The target is the anti-sigma factor antagonist from Candidatus Glassbacteria.

Target sequence: MTITTHEIDDIAVAEVKGQINFQNTQTLKDLFCELEAKNHKAIVVDLKETEYIDGFGLSVLVNISRNVYKGGGRLSLTSLNRELQRIFSKTKLDRWFDIYETQEEACRSLLKNRSKAAKTA

Starting minibinder sequence: GEEEEEDLFEILYLLMLLAVESIIEVIRELRRRGRRDRRIVRRMLRKLREAMRDFAEVIEWFIEELEERRRRRRRR

In silico complex, binder last:
């Protein structure tokens, strides 16, 4: 599993390549500890090159999303392939996560929510 | 209300079914690889223990979510 990160405005984008499974979930946890330490509140996890996720990977993603939410942030997933779509639909985790087709859609949504919140303050 | 809580229970149920399946696959791999190298078995068992803590944390978040949804319902 390889993760590359970059920023679009204040949005941290993590592009995950390979599999998220029993052998490598710690890598994902470590990344999110770093993002939290840098105070990133808007996070996109791009799964375009993610081939597969098992129950260990799903549990870690659920835990990560809850931690981001508790810290006042937002986390979105993007670009699920057919296998991931089946897994998320089968577990109904597509109701737990905000899922978009592309990074652009996810970033647009996160920026709108941030802009809207600032105007109401 | 009760329908939103039922969704949460269904998600927990389906996620836990997948978790059990994943654990079984790890155990099958342990049996296969353990014949060749006992150090791999120790490492995989330690990782499995940590994964069980991850699953337990998911359950804790679901408990918190259920309690939060009940508080919102009572305030309405």
């Amino acid at each position: 599993m390889t993760i590359t990160t970059h920023e679009i405005d204040d949005i941290a984008v993590a592009e995950v390549k390979g599999q998220i499974n029993f052998q490598n979930t710690q890598t994902l946890k470590d990344l999110f500890c770093e993002l939290e330490a840098k105070n990133h509140k808007a996070i996109v996890v791009d799964l375009k090159e993610t081939e597969y996720i098992d129950g260990f990977g799903l549990s870690v993603l659920v835990n990560i999303s809850r931690n981001v939410y508790k810290g006042g942030g937002r986390l979105s997933l993007t670009s699920l392939n057919r296998e991931l779509q089946r897994i998320f639909s089968k577990t109904k985790l597509d109701r737990w996560f905000d899922i978009y087709e592309t990074q652009e859609e996810a970033c647009r949504s996160l920026l709108k929510n941030r802009s809207k919140a600032a105007k109401t303050a | 209300g009760e329908e939103e809580e039922e969704d949460l229970f269904e998600i927990l149920y389906l996620l836990m079914l997948l978790a059990v399946e994943s654990i079984i696959e790890v155990i099958r791999e342990l049996r296969r690889r353990g014949r060749r190298d006992r150090r791999i078995v120790r490492r995989m068992l330690r990782k499995l223990r940590e994964a069980m803590r991850d699953f337990a944390e998911v359950i804790e978040w679901f408990i918190e979510e259920l309690e939060e949804r009940r508080r919102r319902r009572r305030r309405r």

All structures and binding effects described here were computed, so however plausible, they remain unmeasured predictions.

What D7Q/F55Y did to predicted binding was weaken it greatly. On the binder's first helix, D7 had formed a salt bridge with target R95; on its second, F55 had packed against target G55, F56 and S59. The new design could not be placed reliably on the target. Losing the charge pair may have contributed, but this design alone could not separate the substitutions.

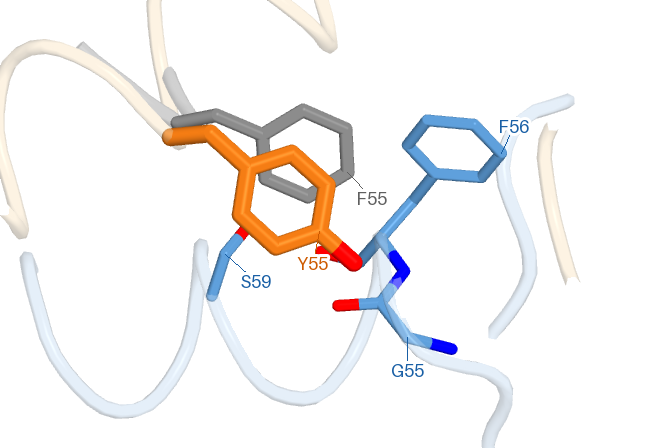
F55Y beside target G55, F56 and S59, with the old side chain gray, the new one orange and target residues blue. The close-ups each come from a single predicted structure, whose polar contacts are dashed; the text counts only contacts that most of the models share.

The next change, I11V/S22A, left the binder's modelled hold much looser. Binder I11 had rested against target K92, while binder S22 had touched target F56 and hydrogen-bonded to the backbone of target G55. Valine shortened one side chain and alanine removed the other's hydroxyl, but no dependable complex emerged to show which mattered.

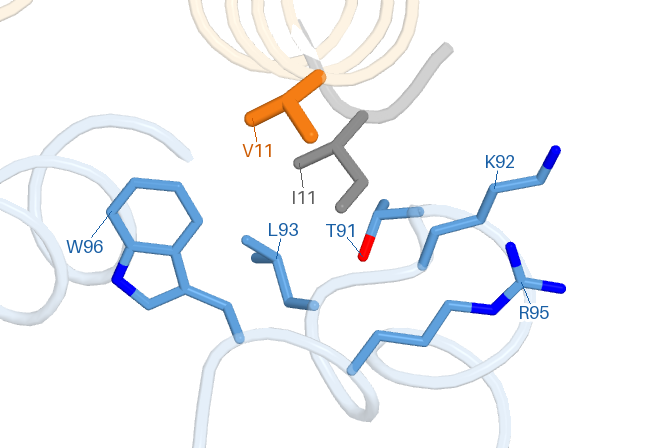
I11V near target K92, L93 and W96.

Predicted binding after K47L/E68Y was weaker. Binder K47 had packed against target F22 and hydrogen-bonded to the backbone of target Q23. Leucine touched both but could not donate that bond, and binder position 68 made no lasting contact in either form. The salt bridge from binder E10 to target K92 also disappeared, so the cost may have been spread across the interface.

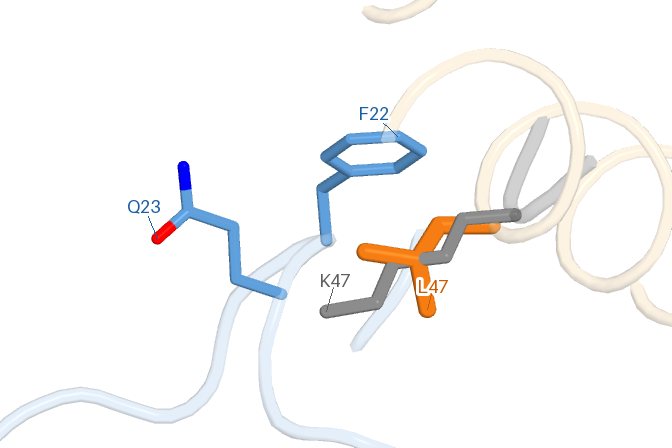
K47L with target F22 and Q23.

E10K/L15I sharply weakened predicted binding. Binder E10 had paired with target K92, whereas lysine made no stable contact. At binder position 15, isoleucine touched target L93 in place of L58. Putting a positive charge near the target's K92 and R95 was a plausible liability, though its effect was not isolated.

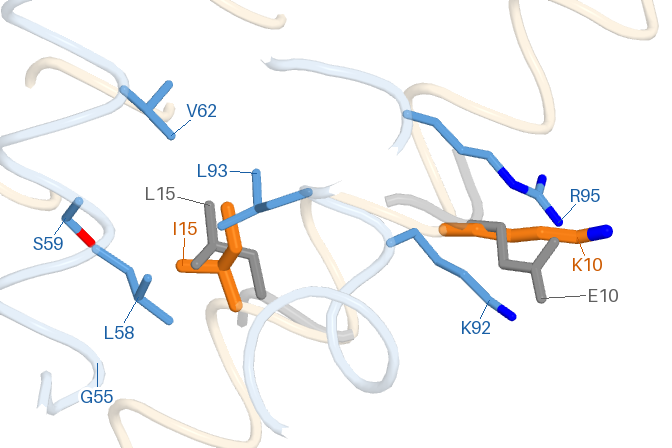
E10K/L15I with target L58, K92, L93 and R95.

With L48S, the expected hold was far looser, and no convincing bound arrangement was found. Binder L48, on the second helix, had packed against target F22 and F56. A small, polar serine probably could not cover these aromatic rings, and may also have supported the binder's own fold less well.

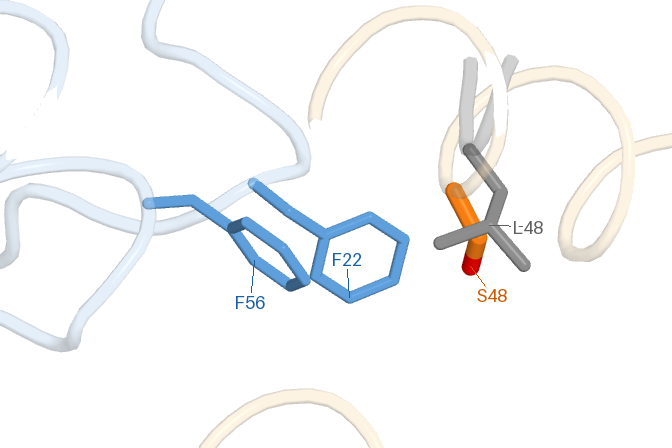
L48S beside target F22 and F56.

Modelled binding after R33L/F55Y was about the same. Binder R33 had only grazed target Q23, and leucine made no lasting contact. Binder Y55 kept the phenylalanine's packing and added hydrogen bonds to the backbone of target G55 and F56, perhaps just repaying the cost of burying a hydroxyl. This tolerance of tyrosine pointed toward D7Q as the likelier trouble in the first design.

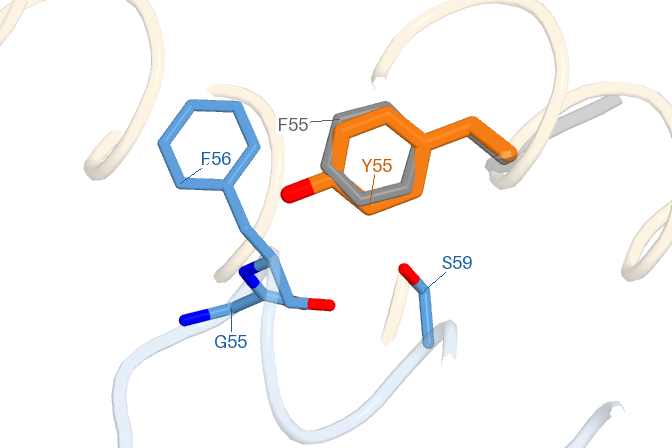
F55Y with target G55, F56 and S59.

A51G/W61F strengthened predicted binding, and this design replaced the starting sequence as the running best. Binder W61 had hydrogen-bonded to target N63 and packed against target N63, R66 and K70. Phenylalanine kept the R66 contact and met target W96, while glycine at binder position 51 largely gave up alanine's contact with target F56. Ring-to-ring packing may have outweighed the lost hydrogen bond and the lost salt bridges of binder E64 and E65, although both substitutions could have contributed.

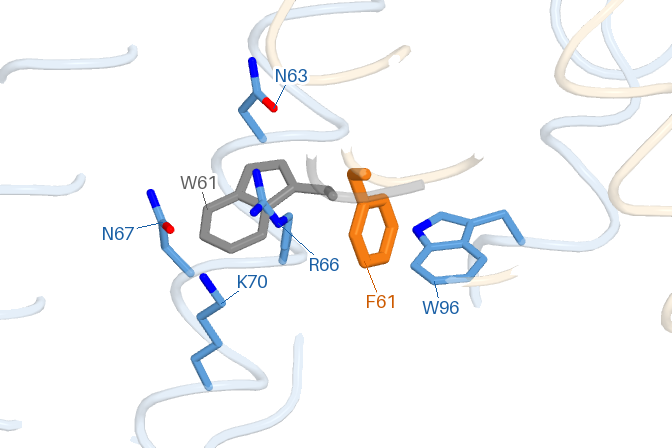
W61F among target N63, R66, K70 and W96.

V58P/F61Q made the modelled hold much looser, leaving no reliable placement. Binder V58 had packed against target S59 and V62, and binder F61 against target R66 and W96. Proline tends to disrupt a helix and glutamine lacks an aromatic face, so either could have undermined this stretch of the second helix.

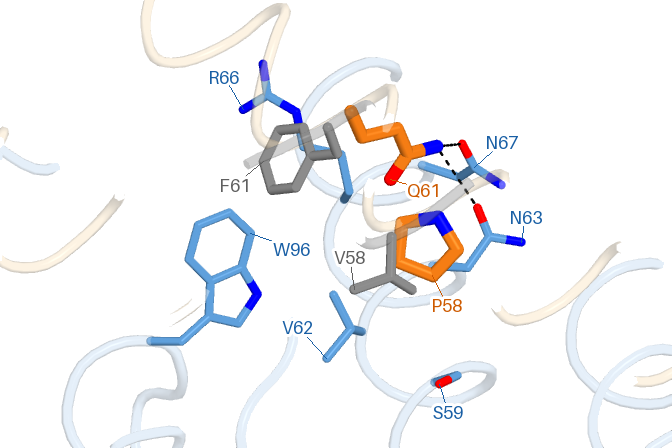
V58P/F61Q near target S59, V62, R66 and W96.

Predicted binding after L15F was stronger, and the substitution was carried forward. In the running best, binder L15 had lacked a steady partner; phenylalanine reached target S59. Binder L18 also gained contact with target T91, and binder F62 with target L93. The benefit may have come from a general settling of the interface rather than from the ring specifically.

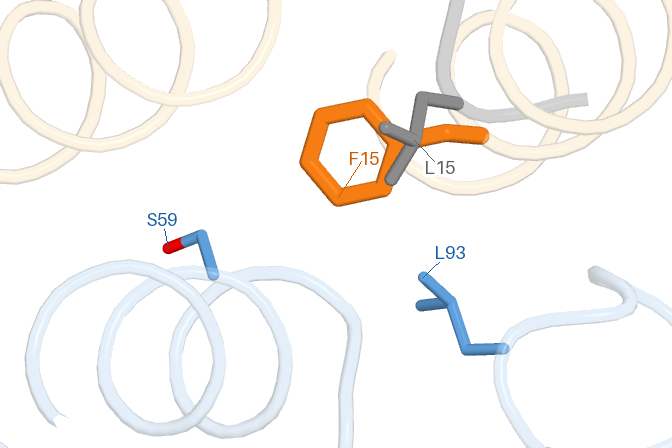
L15F with target S59 and L93.

What D7Y/L18N did to expected binding was weaken it. Tyrosine at binder position 7 traded the salt bridge with target R95 for packing against it and a hydrogen bond to the backbone of target K92. Binder L18 had touched target G55 and T91, but asparagine kept only T91. Both the missing charge and the reduced nonpolar cover were plausible costs.

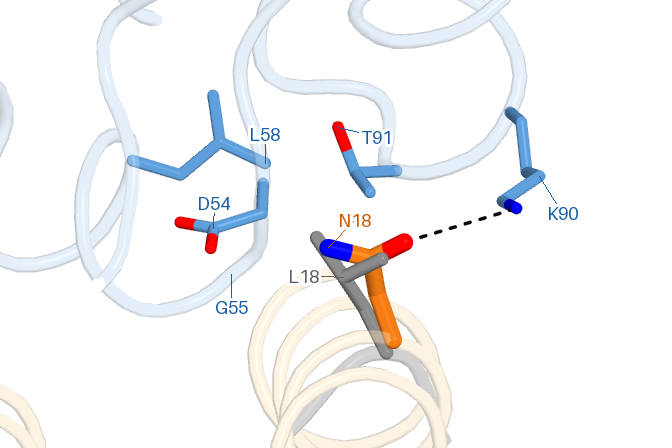
L18N near target G55, L58 and T91.

S22A/F61W left the predicted hold essentially unchanged. Binder A22 still touched target F56 but lost the hydrogen bond to target G55, while binder W61 left target W96 and recovered its bond to target N63. The serine hydroxyl thus seemed dispensable here, casting suspicion on I11V in the earlier pair. Phenylalanine's advantage at binder position 61 also looked less certain.

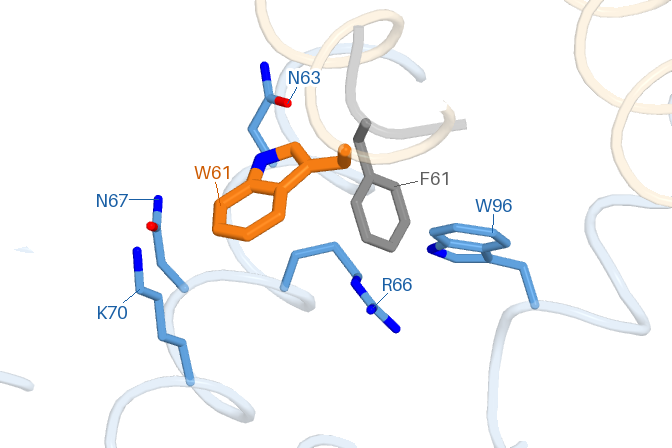
F61W with target N63, R66, K70 and W96.

Computed binding after E57T was about the same. Glutamate and threonine on the binder's second helix both packed against target N63, suggesting that this contact needed neither a charge nor a long side chain.

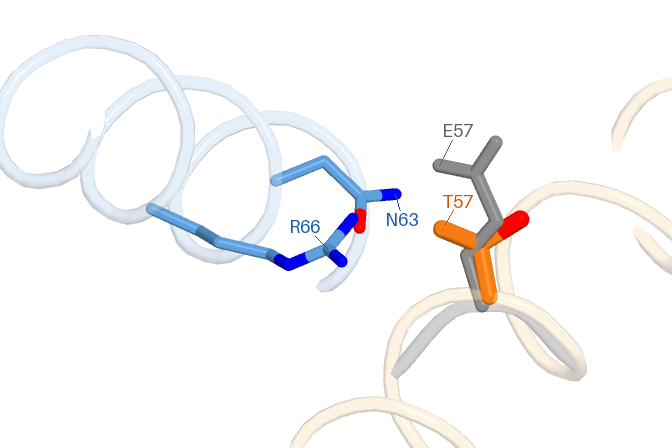
E57T beside target N63 and R66.

L18I/E21T also left predicted binding much as it was. Isoleucine at binder position 18 kept target T91 and exchanged target G55 for L58, so a similarly sized hydrophobic residue apparently served equally well. Binder E21 had only brushed target K90, leaving little for threonine to lose.

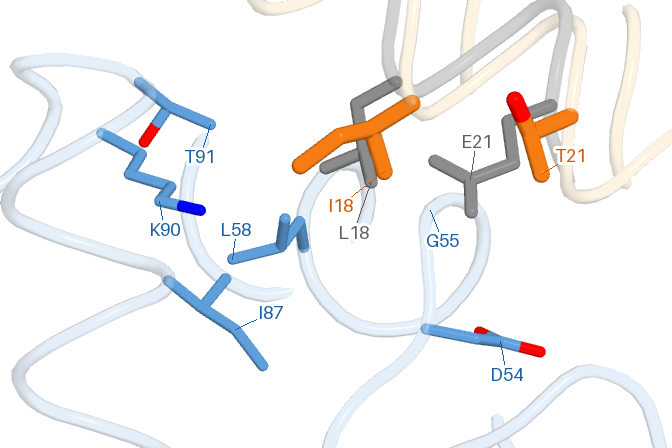
L18I/E21T with target G55, L58, K90 and T91.

After S22T/M44K, the modelled hold was far looser. Binder T22 packed against target D54 and F56 without serine's bond to target G55. Binder K44 hydrogen-bonded to target Q23 in place of methionine's packing on target F22. Binder V26 and L48 also lost contacts with target F56 and F22, respectively. Since alanine had been tolerated at binder position 22, crowding by the branched threonine, or a charge beside the aromatic patch, seemed likelier causes than the missing bond.

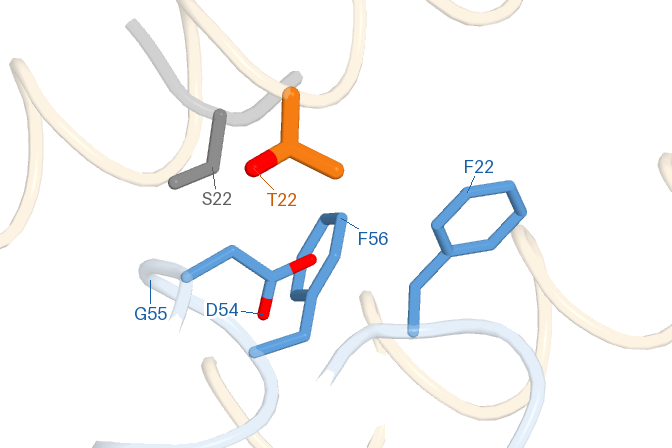
S22T near target F22, D54, G55 and F56.

Predicted binding after L30I/V58A was stronger, giving a new running best. Binder position 30 had no steady target contact before or after. Binder A58 retained valine's packing against target S59 and V62, and its backbone hydrogen-bonded to target N63. Smaller and more favorable to a helix, alanine may have let the surfaces sit closer, though an indirect effect of L30I remained possible.

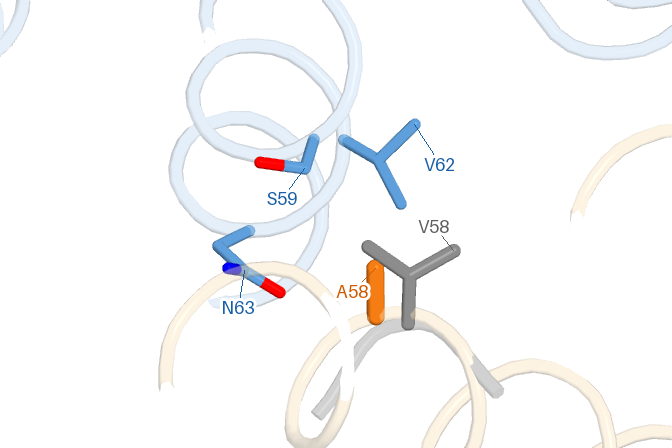
V58A with target S59, V62 and N63.

M52W/D54Q weakened predicted binding. Neither residue at binder position 52 held a target contact. Binder D54 had formed a salt bridge with target K29; glutamine merely packed against that lysine, while adding a hydrogen bond to target N63. Binder L48 also lost target F56. The new bond may have been poor compensation for the charge pair, or the bulky tryptophan may have disturbed its neighbors.

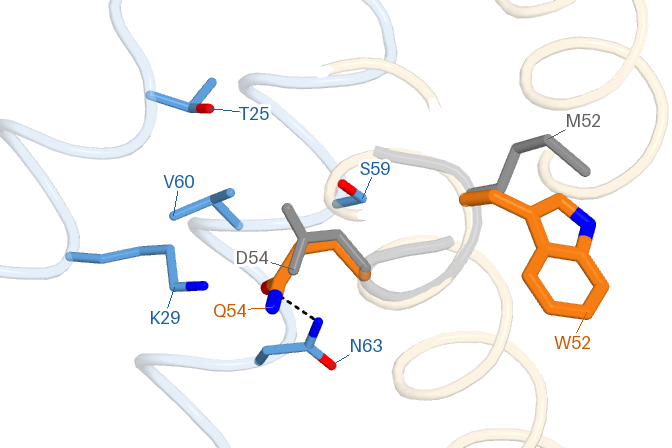
M52W/D54Q near target K29, V60 and N63.

With F15N, the expected hold was neither clearly tighter nor looser. Binder F15 had packed against target S59 and L93. Asparagine kept L93 and hydrogen-bonded to the backbone of target T91, so a polar residue with a suitable partner could apparently stand in for the ring. The running best retained phenylalanine.

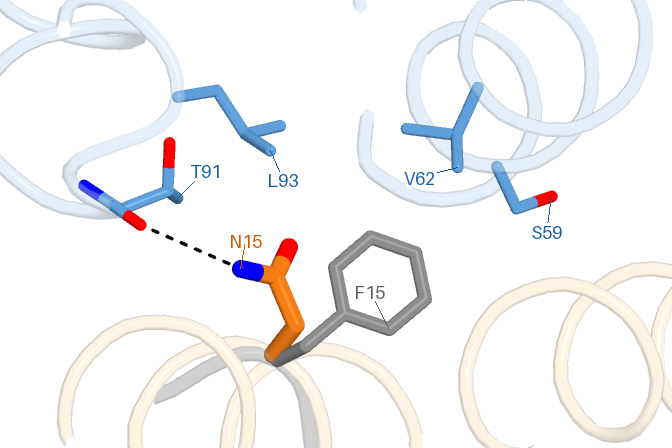
F15N with target S59, T91 and L93.

Modelled binding after L18F/A19V was stronger, and both substitutions were kept. Binder L18 had touched target G55 and L58; phenylalanine extended this to target D54, I87 and T91. Binder V19 reached target G55, where alanine had made no steady contact, and binder E21 gained a salt bridge with target K90. The larger side chains probably filled space around the target's glycine, though their shares could not be separated.

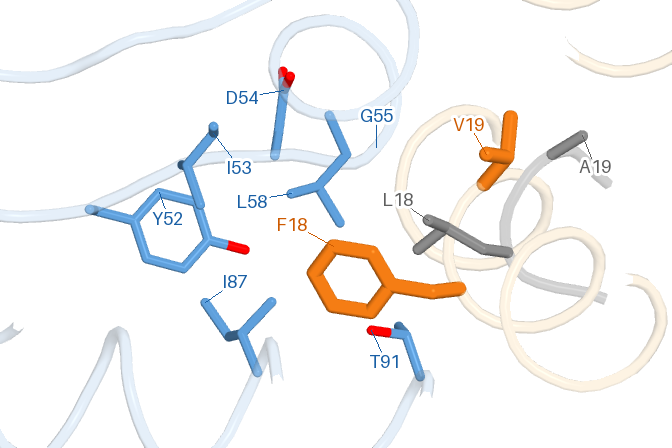
L18F/A19V with target D54, G55, L58, I87 and T91.

This last design was the best overall. It carried L15F/L18F/A19V/L30I/A51G/V58A/W61F, had a confidently modelled interface and was predicted to bind far better than the starting design.

Final sequence: GEEEEEDLFEILYLFMLFVVESIIEVIREIRRRGRRDRRIVRRMLRKLREGMRDFAEAIEFFIEELEERRRRRRRR

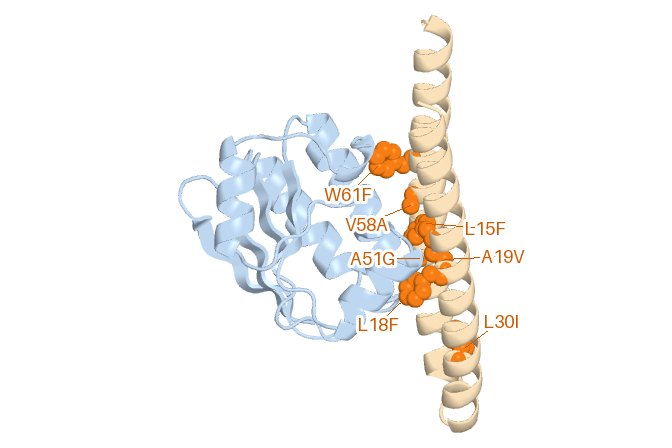
The final complex, with the target pale blue, the binder pale orange and side chains that differ from the start as orange spheres.

For this target, the predictions favored a nonpolar face built from two helices. Binder L48, supported by I23, V26 and M44, covered the target's F22 and F56 patch. Large hydrophobic side chains suited binder position 18, especially phenylalanine paired with V19, against target G55, L58 and I87. Binder position 15 accepted phenylalanine or a hydrogen-bonding asparagine. A small residue suited binder position 58, facing target S59 and V62, with aromatic residues at binder positions 61 and 62 near target W96.

Around that face, the predictions favored keeping binder D7, E10 and D54 acidic, opposite target R95, K92 and K29, and retaining binder I11 and K47, although this evidence came from paired substitutions. The clearest thing to avoid was a small polar residue at binder position 48. Also disfavored, with less certain individual blame, were lysine at binder positions 10 and 44, asparagine at 18, threonine at 22, proline at 58 and glutamine at 61.